Biochemist: The target is the putative metal-dependent hydrolase OB0413 from Oceanobacillus iheyensis: MDVRFPIGKLQVPEKVTIEDIHEWLKQIETYTNRLGETVNSLNDEELSKTYREGSWDIRQLVHHIADSQLNMYQRLKLALTDESPTVPAFDQEKWAIQPDTNLPVETSIKMLEGINERIVSLGYRLTEEQLDQSFVHQINGEISVASKVAKLAWHEEHHLAHIKIALSNNSGS

The starting binder is a nanobody, numbered sequentially along its chain: QLQLQESGPGLVKPSETLSLTCTVSGGSISSGSYYWGWIRQPPGKGLEWIGHIYYRGSTYYNPSLENRVTISVDTSKNQFSLKLSSVTAADTAVYYCAREGYTFPRGYSFDYRGQGTLVTVSS

This is the structural model for those sequences.
Amino acid sequence: MDVRFPIGKLQVPEKVTIEDIHEWLKQIETYTNRLGETVNSLNDEELSKTYREGSWDIRQLVHHIADSQLNMYQRLKLALTDESPTVPAFDQEKWAIQPDTNLPVETSIKMLEGINERIVSLGYRLTEEQLDQSFVHQINGEISVASKVAKLAWHEEHHLAHIKIALSNNSGS
Amino acid sequence: QLQLQESGPGLVKPSETLSLTCTVSGGSISSGSYYWGWIRQPPGKGLEWIGHIYYRGSTYYNPSLENRVTISVDTSKNQFSLKLSSVTAADTAVYYCAREGYTFPRGYSFDYRGQGTLVTVSS
């Protein structure tokens, strides 16, 4: 298993269906509670564990998940409300070292509760035409609404897997 | 220990509505980590997923049944229920309530299931 990609890389079907969207939304709907069950009882020593040498620790991972969901949710709405708007890349390494990442993980769990509920509500109301609407990522080019919903679900699970690997390590923190 | 217990009539007449309740004990149905679902096994056949509900009310049904199925939740009683309308002999089965959890790579799977209750559709 490659610990950098414990659930593999994101794979989006060539043609995304409404049924595919609904499967990803089910993952998003339960995610915040599953993350909270994993991390809310951790002490500072546990939160300092890493999934590999030089990686983010669990505290950073939780805050990164919230930052990423926020950014991707905003991009999803921009794609639905504007004609292929350009969005900036964000430097996740620089974001992960900002001082607010020292806050308790509960702050990001609270963010995710609201963000994921909004994503689920919006996602269940998407039409087939809306799946093809897009935004233009400054680095990655054109990204569809359909692909973004897939990424929203995958990215959260990807980092929950990192957190679980870090928790299984007795000496990597 | 989490336990799930089905209850309801074991005999239903054709064209009537099958109605079952699942009582959850040893844990809360209001857990946001899980779906609460119904499955059935007709005689001599495999398991068939009927649908599930999130405690906040979102439902997901097997497309082959969705026109006849209603799943509901009563968080105050720690219960969820199944109604299947317009039943025929083909709906005779053992019905199970279950909890569904998500784990990669398997996806959603049942981690707790009731003992099951036989429902016979007969005149």

Where does it sit?

Structural biologist: Mainly along a helix bearing the target's Lys26, Gln27, Glu29 and Thr30, which all three CDR loops reach. The structures and outcomes here are a model's predictions, plausible but unmeasured.

Biochemist: The first trial is T103S, in CDR3. Does it weaken binding, as my colleague thinks?

Structural biologist: No, predicted binding is stronger, making this the incumbent, our best design so far. Neither side chain steadily touches the target, so contacts don't explain the gain.

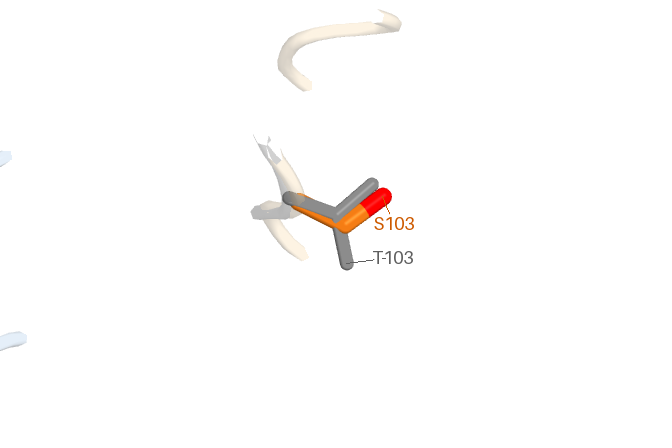
T103S, old side chain gray and new orange, with no target residue (blue in close-ups) near enough to draw. Only one of the repeated predictions is pictured each time, with dashes for its possible hydrogen bonds; the text goes by what most predictions agree on, which may be fewer bonds.

Biochemist: Would S58N, in CDR2, mature affinity?

Structural biologist: No, predicted affinity stays flat, so Ser58 remains. Asparagine keeps the hydrogen bond to target Glu29 and adds packing there, but binder Tyr60 loses its hydrogen bonds and some packing, perhaps cancelling any benefit.

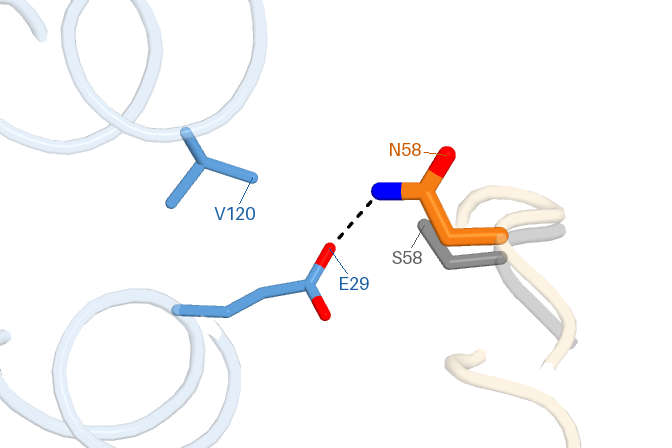
S58N with target Glu29 and Val120.

Biochemist: Is Y60W, also in CDR2, stronger or weaker than the incumbent?

Structural biologist: Stronger in the prediction, and it carries forward. Tryptophan gives up the hydrogen bond to target Glu29, keeps contact with Lys26 and Tyr124, and reaches His22. Its broader ring may cover this patch better.

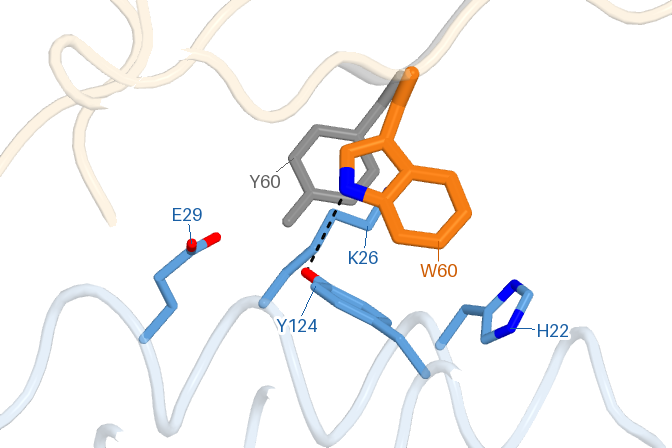
Y60W with target His22, Lys26, Glu29 and Tyr124.

Biochemist: Do G32S, W60H and F104W, one in each CDR, tighten or loosen binding?

Structural biologist: They are predicted to loosen it greatly and are dropped. Beforehand, binder Gly32 grazes the helix, Trp60 lies against it, and Phe104 rests on target Ile7. The variant cannot be placed reliably, and no single mutation can be blamed.

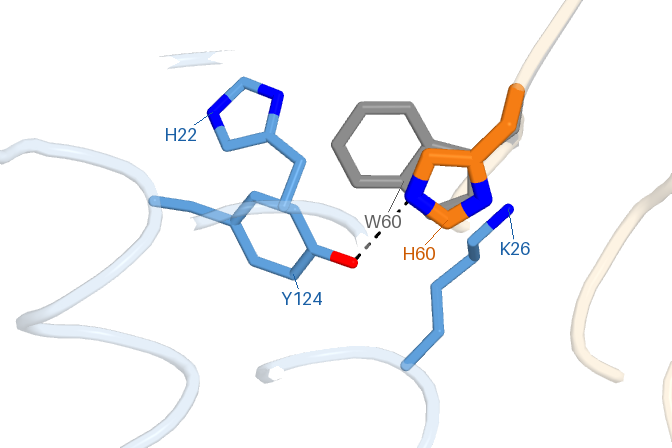
W60H with target His22, Lys26 and Tyr124.

Biochemist: Take R56H with W60Y, both in CDR2. My colleague expects poorer binding. Do you?

Structural biologist: No, modelled binding is comparable, and the incumbent stays. Binder Arg56's salt bridge to target Glu117 disappears, with histidine only brushing Glu29. Binder Tyr60 trades packing against target His22 for its old hydrogen bond to Glu29.

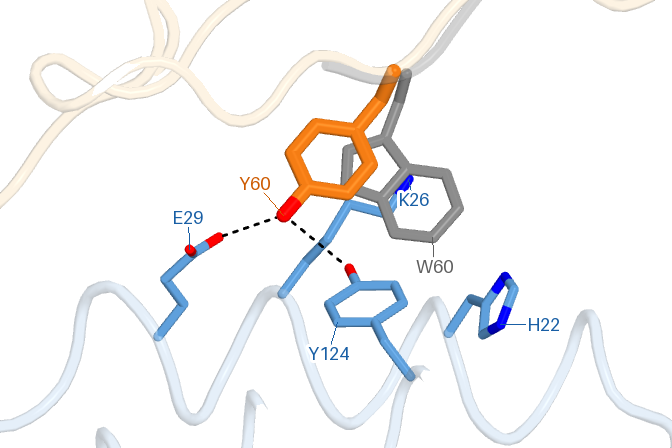
W60Y with target His22, Lys26, Glu29 and Tyr124.

Biochemist: Would W60Y with the framework mutation S64K count as affinity maturation?

Structural biologist: No, the pair erodes predicted affinity and is discarded. Here binder Tyr60 meets only target His22, losing Lys26 and Tyr124. Binder position 64 has no lasting contact either way, so any influence is presumably indirect.

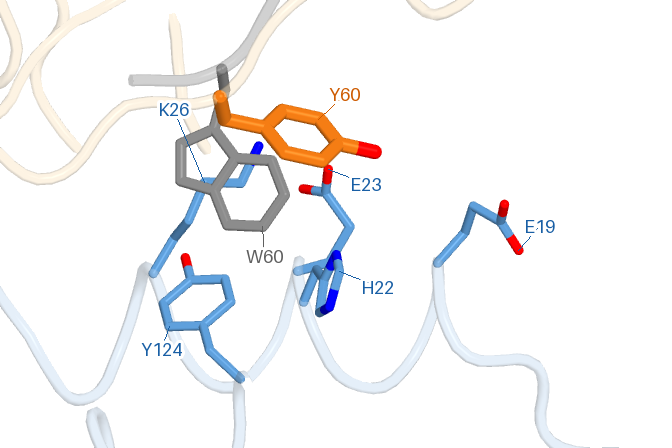
W60Y with target Glu19, His22, Glu23, Lys26 and Tyr124.

Biochemist: Do S33L and Y35W in CDR1, with Y108Q in CDR3, make a stronger or weaker binder?

Structural biologist: Far weaker, by prediction, so the incumbent stands. In it, binder Ser33 hydrogen-bonds to target Glu37, while both tyrosines lie against target Lys26 and hydrogen-bond to the helix. The variant has no trustworthy pose. Disrupting that polar network is a plausible cause, though the mutations aren't separated.

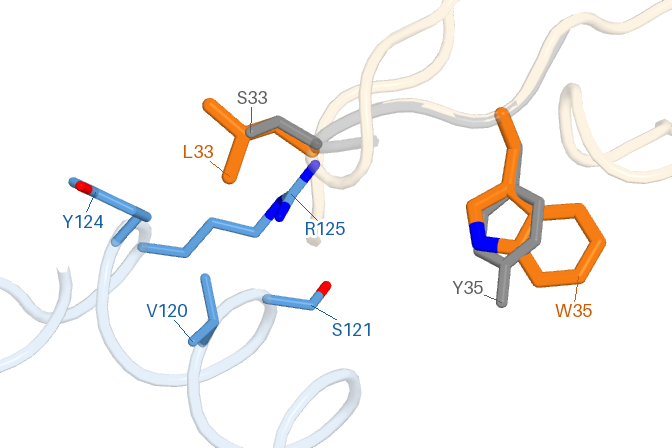
S33L and Y35W, with the old binder overlaid on the new pose, beside target Val120, Ser121, Tyr124 and Arg125.

Biochemist: With R56W, W60Y and the CDR3 mutation Y112S, is binding tighter or looser?

Structural biologist: Neither; the variant is expected to bind about as well, and isn't kept. Binder Trp56 rests against target Glu117 in place of the salt bridge, again suggesting that this charge pair is dispensable. Binder Tyr60 hydrogen-bonds to target Glu29 and still meets Tyr124, but leaves His22 and Lys26. Neither residue at binder position 112 engages the target steadily. New hydrogen bonds to target Asn33, from binder Tyr54 and the Gly32 backbone, may offset the losses.

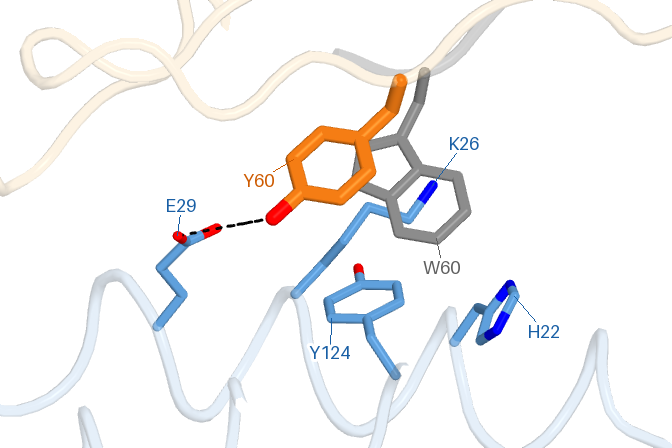
W60Y with target His22, Lys26, Glu29 and Tyr124.

Biochemist: Take G37S in CDR1, with W60Y and Y108W. Is my colleague right to expect poorer binding?

Structural biologist: No, computed binding is stronger, and all three enter the incumbent. Binder Trp108 gives up tyrosine's hydrogen bonds to target Thr30 and the Lys26 backbone, but spreads across Lys26 and Gln27. Binder Glu100 also gains a salt bridge to that lysine, which may benefit from a ring beside its hydrocarbon stem and an acid at its tip. Binder Tyr60 now only skims the target, and Ser37 makes no lasting contact. Credit belongs to the set.

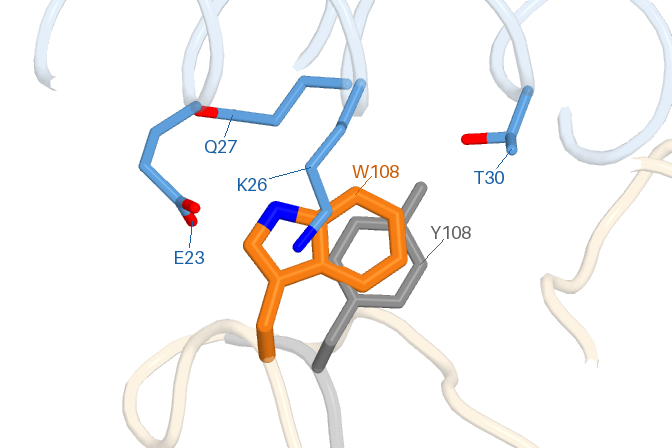
Y108W with target Glu23, Lys26, Gln27 and Thr30.

Biochemist: Would S37G, with Y102W and W108Y in CDR3, mature affinity?

Structural biologist: No, predicted affinity stays level, and the incumbent holds. Binder Trp102 covers target Gln27, Arg34 and Glu157 as tyrosine does, without the hydrogen bond to Gln27. Binder Glu100 loses its salt bridge, but Tyr108 and Tyr60 recover hydrogen bonds to the helix, which may compensate.

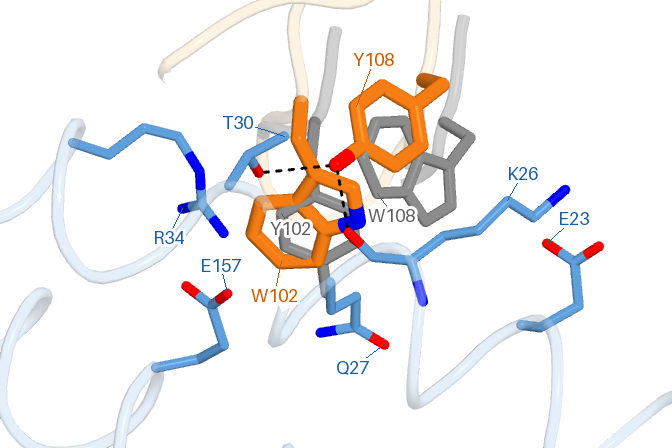
Y102W and W108Y with target Glu23, Lys26, Gln27, Thr30, Arg34 and Glu157.

Biochemist: Does S31T in CDR1, with W108Y, give a stronger or weaker binder?

Structural biologist: Weaker, as modelled, so both are dropped. Binder position 31 only grazes target Glu37 with either side chain. Binder Tyr108 stays against target Lys26 but exchanges Gln27 for Glu23. Binder Glu100's salt bridge goes again, and this time Tyr102 also loses its packing against target Arg34 and Glu157. Those CDR3 losses look the likelier cause.

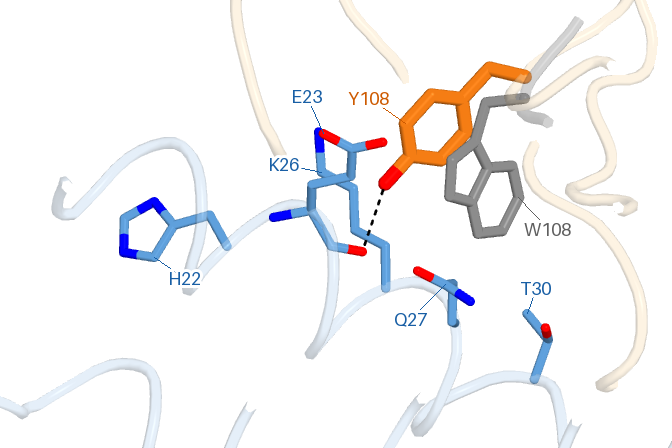
W108Y with target His22, Glu23, Lys26, Gln27 and Thr30.

Biochemist: Does S31T with S37G bind more tightly or more loosely?

Structural biologist: Neither; predicted binding is about equal, and the incumbent remains. Binder Thr31 now hydrogen-bonds to target Glu37, and binder Ser33 to the backbone of target Arg34, without evident benefit. Binder position 37 still has no steady partner. Both mutations seem tolerated, which points toward Trp108 as the useful part of the earlier set.

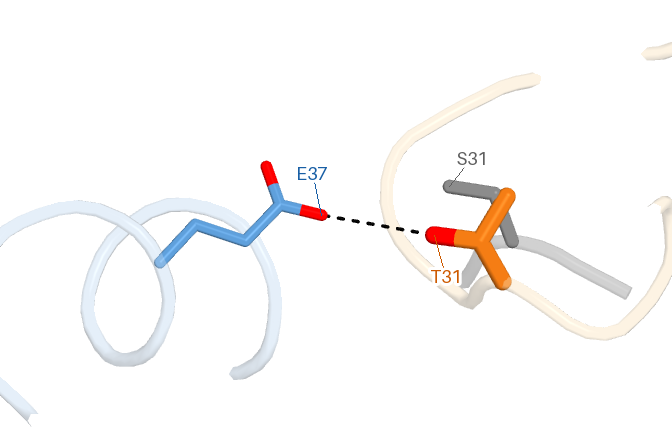
S31T with target Glu37.

Biochemist: Take S37G with S103L. Does that bind more poorly, as my colleague suspects?

Structural biologist: Yes, the prediction agrees, and the pair is set aside. Binder Leu103 just brushes target Lys164, where serine has no regular contact, and binder position 37 stays uninvolved. Since S37G also appears in variants that hold level, leucine is the likelier culprit. Its bulk may disturb the loop, but the contacts don't show how.

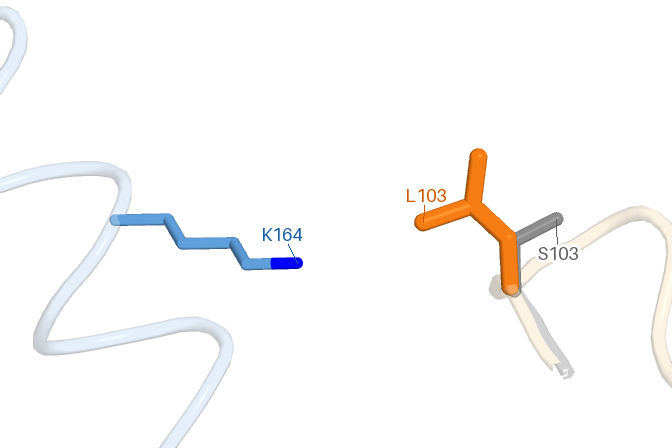
S103L with target Lys164.

Biochemist: Would Y102S be an affinity-maturing mutation?

Structural biologist: No, it erodes predicted affinity severely, so Tyr102 stays. Serine keeps contact with target Arg34 but loses Gln27 and Glu157. Binder Tyr35, Phe104 and Trp108 lose packing too, and new hydrogen bonds to the target's backbone evidently don't make up for it. With tryptophan tolerated earlier, the need here seems to be a large ring spanning those three target residues.

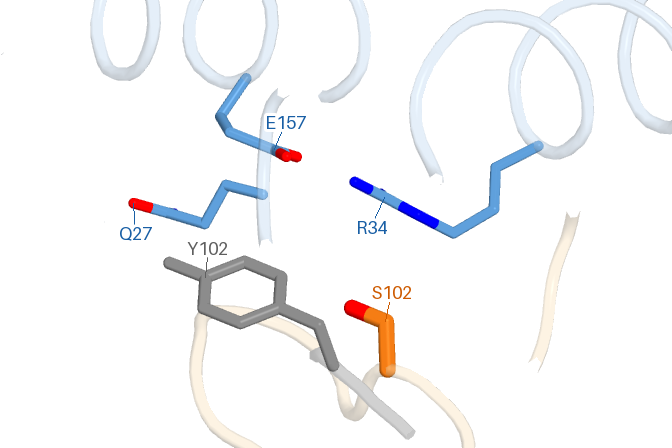
Y102S with target Gln27, Arg34 and Glu157.

Biochemist: Which design is best overall?

Structural biologist: The one carrying G37S, T103S and Y108W, with position 60 back to tyrosine. It is predicted to bind far better than the start, with a confidently modelled interface: QLQLQESGPGLVKPSETLSLTCTVSGGSISSGSYYWSWIRQPPGKGLEWIGHIYYRGSTYYNPSLENRVTISVDTSKNQFSLKLSSVTAADTAVYYCAREGYSFPRGWSFDYRGQGTLVTVSS

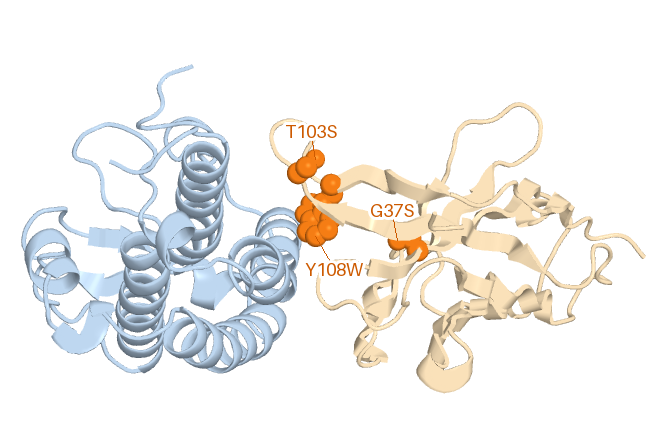
The final complex, target pale blue and binder pale orange, with the side chains changed by G37S, T103S and Y108W as orange spheres.

Biochemist: So what does this target want from a binder?

Structural biologist: The predictions favor aromatic rings laid along its helix. The clearest case is binder position 102, across target Gln27, Arg34 and Glu157. Binder Trp108 covers target Lys26 and Gln27, with binder Glu100 pairing with the lysine's charge. Binder Tyr35 and Tyr54 both pack against and hydrogen-bond to target Glu29, binder Ser33 bonds to target Glu37, and binder Phe104 covers target Ile7.

Elsewhere on the binder, a small serine is favored at 103, position 56 appears tolerant, and tryptophan helps at 60 in one setting, though the best design does without it. The predictions argue against shrinking 102, probably against bulk at 103, and against changing the groups at 33, 35 and 108 or at 32, 60 and 104 all at once.